# Editing a nanobody against TnpV

The target is the TnpV protein from Bacillota, or possibly one domain of it.

Target sequence: MKEKIIENGIEYVRRGDYYYPNVEVPKKHRQLGAYGRLHKEFIKNHRKGFYSSLILQGKLDEYLYELNREAYRMLNELIDYFAENEGVTEELKKENQMEWVRIMNNIKARAEEIVLDEIVYTTR

Starting nanobody (both chains are numbered sequentially): QVQLQESGGGLVQPGGSLRLSCAASGFTFSSYAMRWYRQAPGEEREFVAFIWKDGDYANYADSVKGRFTISRDNGKNTLYLQMNSLKPEDTAVYFCVATRRGQEFSWGQGTQVTVSS

All structures and binding outcomes here come from a prediction model, not from measurements.

## 1. K53L and G102E

The starting nanobody, our first reference, has no reliable pose on the target, so its residues have no known partners. What happens with K53L in CDR2 and G102E in CDR3?

Predicted binding is about the same, and the reference stays. E102 rests against target Y121, while L53 finds no consistent partner. That contact brings no evident net gain.

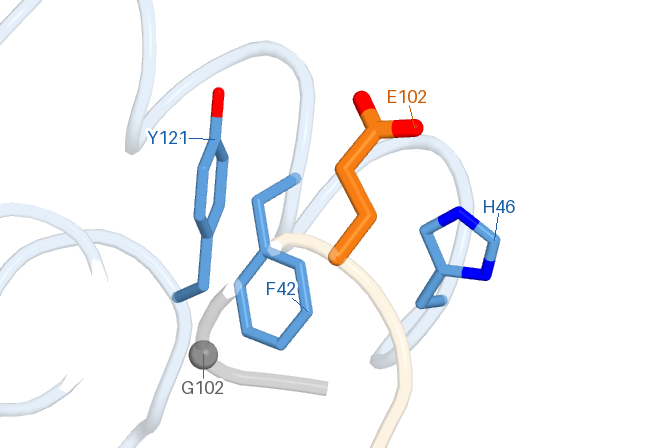
G102E near target F42, H46 and Y121, with the old binder overlaid on the new pose (old side chain gray, new orange, target residues blue). Dashes in these pictures mark polar contacts in a single prediction; a bond that most other predictions lack is treated as absent in the text.

## 2. R35K and W52P

Does it help to pair R35K, which keeps a positive charge in CDR1, with W52P, which replaces a large aromatic in CDR2? Neither original residue has established contacts.

The variant comes out behind in the prediction and is dropped. Its pose is also uncertain. Proline may constrain the loop unfavorably, but no contacts explain the loss.

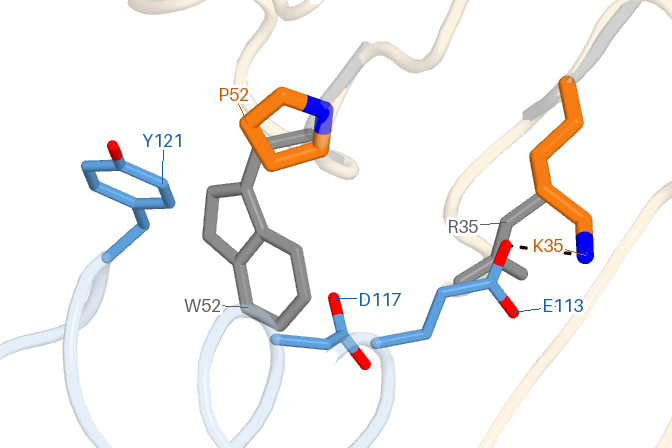
W52P and R35K with target E113, D117 and Y121, the old binder overlaid on the new pose.

## 3. D56E

What does D56E do, lengthening an acidic CDR2 side chain that has no known partner?

Predicted affinity is essentially unchanged, so the reference stands. The nanobody still has no dependable placement, which leaves little to learn about side-chain length.

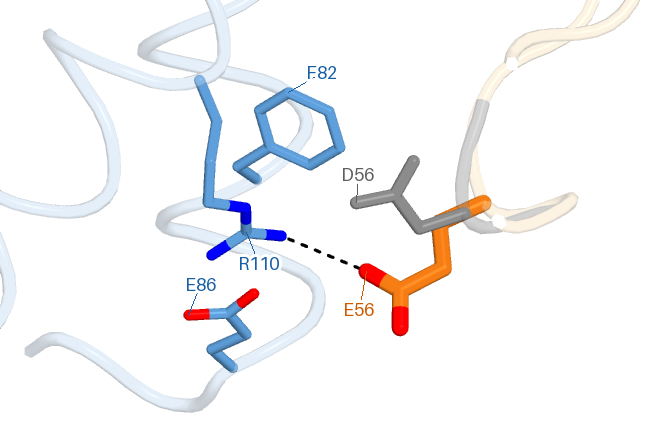
D56E with target F82, E86 and R110.

## 4. Y57P and R100K

Y57P removes an aromatic ring from CDR2, and R100K swaps one positive residue for another in CDR3. With neither original reliably placed, how does the pair fare?

It is predicted to impair binding and is discarded. No clear pose emerges. Losing the tyrosine's packing surface is a possible cause, though the edits cannot be separated.

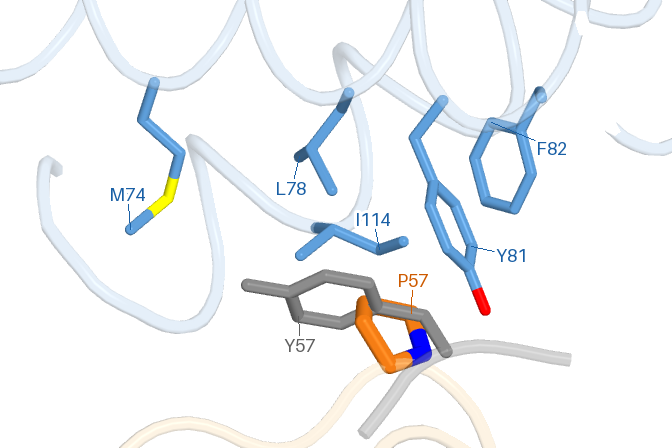
Y57P with target M74, L78, Y81, F82 and I114.

## 5. R35H and K53Y

What if R35H in CDR1 and K53Y in CDR2 trade two positive side chains, both without known partners, for rings?

Predicted binding is weaker, and the reference is retained. The charges may matter, but the pose remains too uncertain to say.

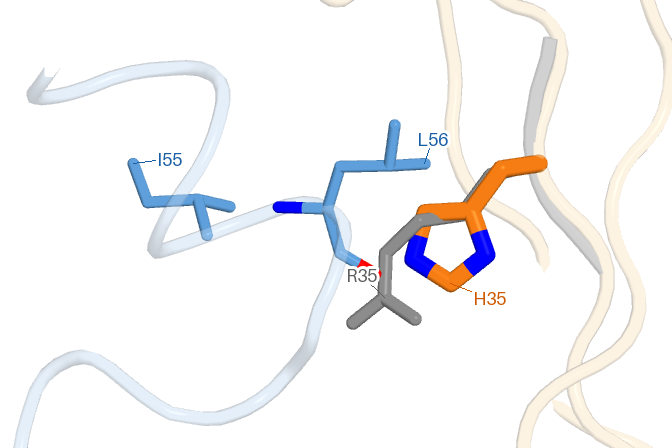
R35H with target I55 and L56, the old binder overlaid on the new pose.

## 6. R100N and G102Y

R100N removes a charge from CDR3, and G102Y puts an aromatic ring where there was no side chain. Neither old residue has defined contacts. How does the prediction respond?

This variant comes out ahead in the prediction and becomes the reference. It has a definite pose, with Y102 against target F42 and N100 making no lasting contact. Aromatic packing plausibly anchors the loop, although this variant does not isolate the tyrosine's contribution.

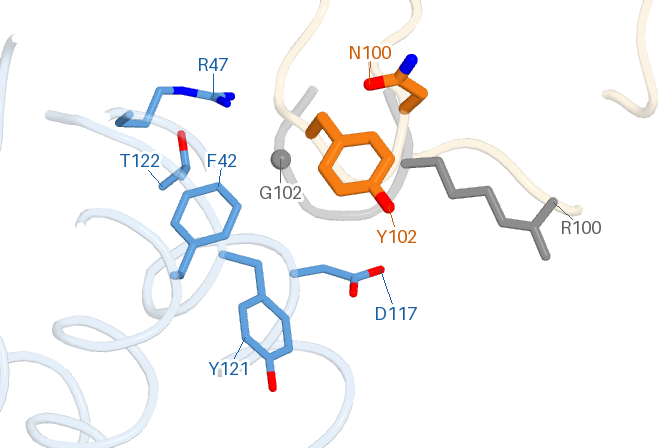
G102Y and R100N with target F42, R47, D117, Y121 and T122.

## 7. R101D

In the new reference, CDR3 residue R101 lies against target D117 and Y121 and forms a salt bridge with D117. What follows from reversing its charge with R101D?

Predicted affinity is far lower, and the edit is rejected. The pose is no longer reliable. Aspartate probably repels target D117, and it lacks arginine's long packing surface.

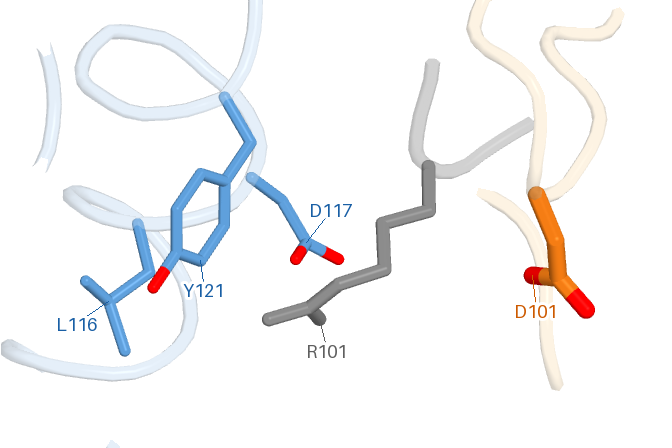
R101D with target L116, D117 and Y121, the variant overlaid on the earlier pose.

## 8. W52I

The nanobody's W52 covers E113, I114, D117 and E118 on a target helix. Is W52I, which keeps the position hydrophobic, an improvement?

The variant falls far behind in the prediction, so tryptophan stays. The model can no longer place the nanobody with confidence. A compact, branched isoleucine probably cannot span the helical surface that the broad, flat ring covers.

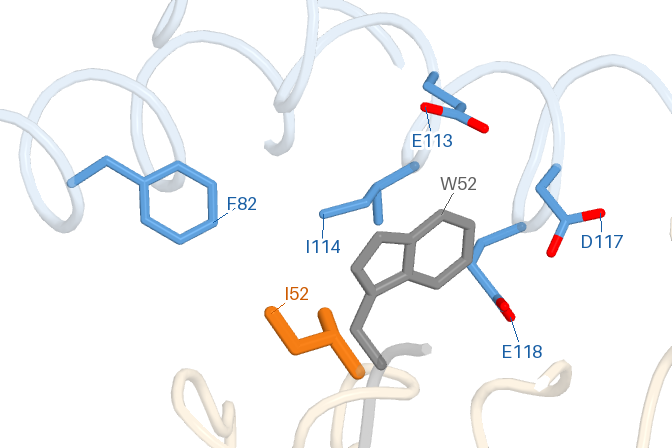
W52I with target F82, E113, I114, D117 and E118.

## 9. T99G and N100R

Neither T99 nor N100 in CDR3 touches the target consistently. What comes of T99G together with N100R, which restores the starting arginine?

Predicted binding is much stronger, making this the reference. Neither new residue holds a contact either, but nearby positions change. The nanobody's Y102 gains a backbone-to-backbone hydrogen bond with target Y121, and its F105 settles against target R124, while its Q103 leaves target T122.

The benefit seems indirect. Glycine may let the loop adopt a better-fitting shape, and arginine may suit the acidic target surface nearby. Either or both could be responsible.

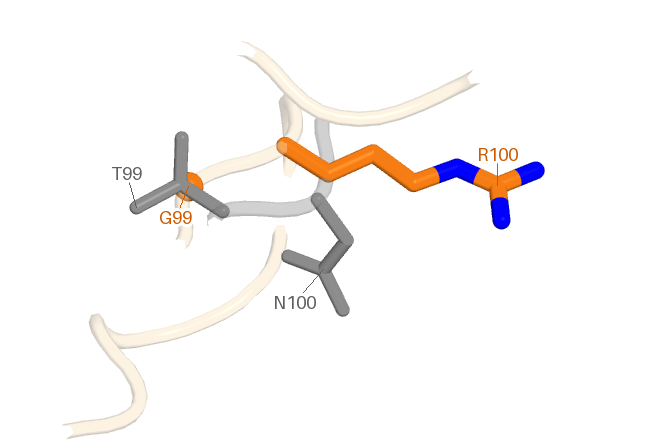
N100R and T99G, with no target residue close enough to be drawn.

## 10. G99V and Y102G

G99 has no steady partner. Y102 nestles against target F42 and Y121 and makes backbone hydrogen bonds with target R47 and Y121. What is the effect of G99V with Y102G?

Predicted affinity drops sharply, and both edits are abandoned. The pose becomes uncertain. Removing the ring probably costs an anchor, and valine may also restrict the loop.

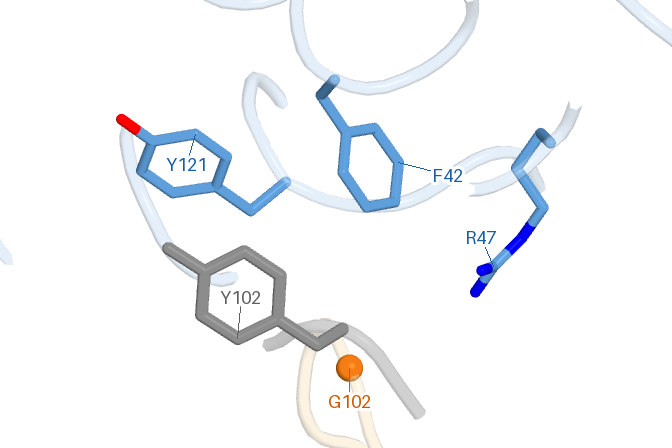
Y102G with target F42, R47 and Y121, the variant overlaid on the earlier pose.

## 11. W52R and D56N

In CDR2, W52 lies across target E113, I114 and D117, while D56 touches target F82 and forms a salt bridge with target R110. How do W52R and D56N compare?

They are predicted to impair binding and are not kept. The nanobody shifts, leaving R52 against target I114 and N56 with a backbone hydrogen bond to target Y81. Its K53 loses a salt bridge with target D117, and its Y57 leaves target F82 and I114.

Binder R35 gains a hydrogen bond to the backbone of target E118, and binder F105 reaches target T122 and T123. These gains apparently cannot repay the lost packing and charge pairs.

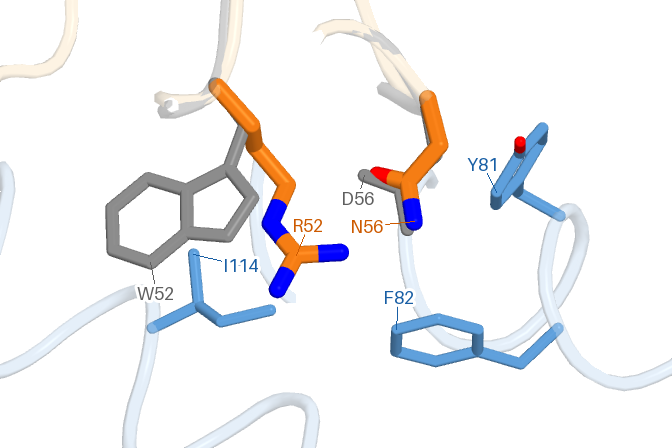
W52R and D56N with target Y81, F82 and I114, the old binder overlaid on the new pose.

## 12. K53N and R101H

The nanobody's K53 and R101 both form salt bridges with target D117, and R101 also leans on target L116 and Y121. What do K53N and R101H do here?

The variant ends up far behind in the prediction, with no trustworthy pose, and is set aside. Asparagine is neutral and histidine mostly so, which probably leaves target D117 without either positive partner. The share of each edit is unknown.

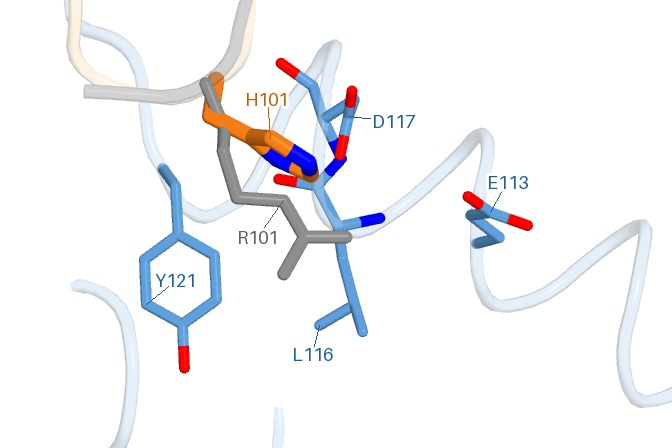
R101H with target E113, L116, D117 and Y121, the variant overlaid on the earlier pose.

## 13. Y102I

Y102 packs with target F42 and Y121 and has backbone hydrogen bonds to target R47 and Y121. What changes when Y102I makes this side chain aliphatic?

Predicted binding is much weaker, so tyrosine remains. I102 still touches target F42 and Y121, but the hydrogen bonds disappear and the pose moves. Binder K53 and R101 both lose their salt bridges with target D117.

New contacts, from binder R35, F47 and Y57 to target D117, R124 and M74 respectively, do not compensate. Tyrosine's shape seems to hold the wider interface in register.

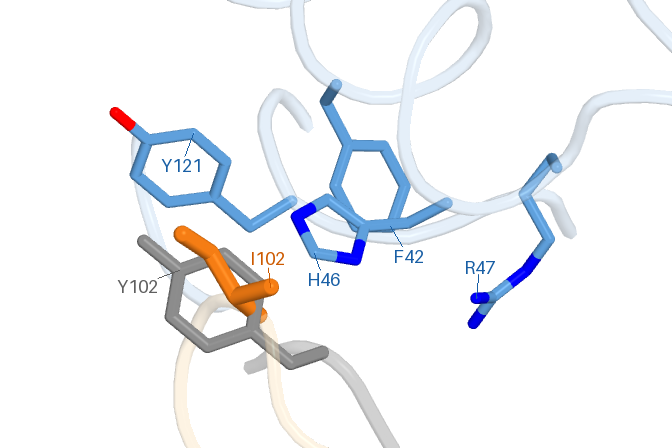
Y102I with target F42, H46, R47 and Y121.

## 14. A58T

A58 in CDR2 only grazes target Y81. What does the larger, polar side chain of A58T bring?

Predicted affinity is higher, and the variant becomes the reference. T58 also just brushes target Y81, so the contacts do not explain the gain. Threonine may steady the local backbone, as it often favors extended strands.

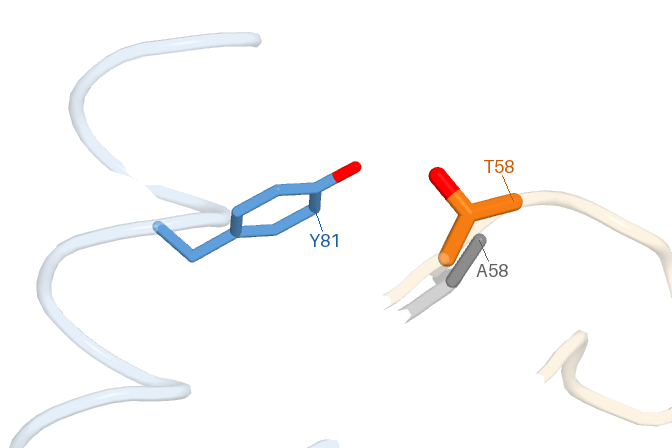
A58T with target Y81.

## 15. R35E and Y102Q

R35 in CDR1 forms a salt bridge with target E118, and Y102 retains its packing on target F42 and Y121 and its backbone hydrogen bonds. Where do R35E and Y102Q lead?

The pair is predicted to impair binding severely and is rejected. No dependable pose remains. Glutamate would face a like charge at target E118, and glutamine lacks the aromatic ring, so either edit could account for the loss.

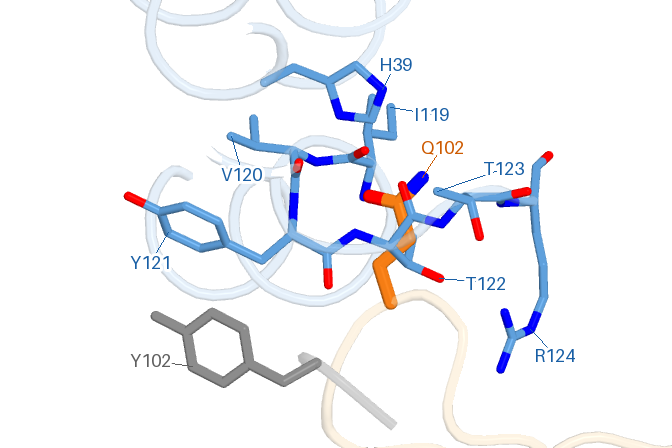
Y102Q with target H39, I119, V120, Y121, T122, T123 and R124, the variant overlaid on the earlier pose.

## The resulting design

The best design is variant 14, which differs from the start by A58T, T99G and G102Y. It has a confidently modelled interface and much stronger predicted binding.

Final sequence: QVQLQESGGGLVQPGGSLRLSCAASGFTFSSYAMRWYRQAPGEEREFVAFIWKDGDYTNYADSVKGRFTISRDNGKNTLYLQMNSLKPEDTAVYFCVAGRRYQEFSWGQGTQVTVSS

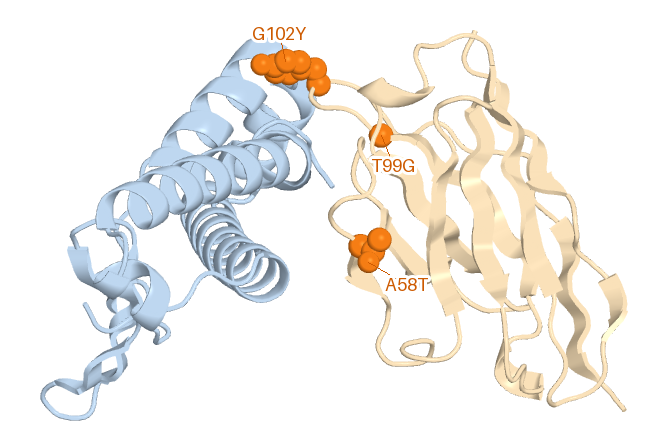
The final complex, with the target pale blue, the binder pale orange and side chains that differ from the start as orange spheres.

## What this target wants from a binder

The predictions favor aromatic packing supported by matched charges. Binder Y102 sits against target F42 and Y121, and binder W52 spans target E113, I114 and D117. Isoleucine is a poor substitute at either position. Binder Y57 covers target L78, Y81, F82 and I114, while binder F50 and F105 meet target E118 and R124 respectively, though none of these three is tested alone.

The target's acidic helix face favors positive partners: binder R101 for E113 and D117, K53 for D117, and R35 for E118. Its basic R110 and R47 pair with binder D56 and E104 respectively.

The predictions also favor T58 and the combination of G99 and R100, despite little or no direct contact. They argue against replacing the rings at binder positions 52 and 102, against removing or reversing the positive charges facing the acidic helix, and against accepting new contacts at the cost of the existing salt bridges and packing.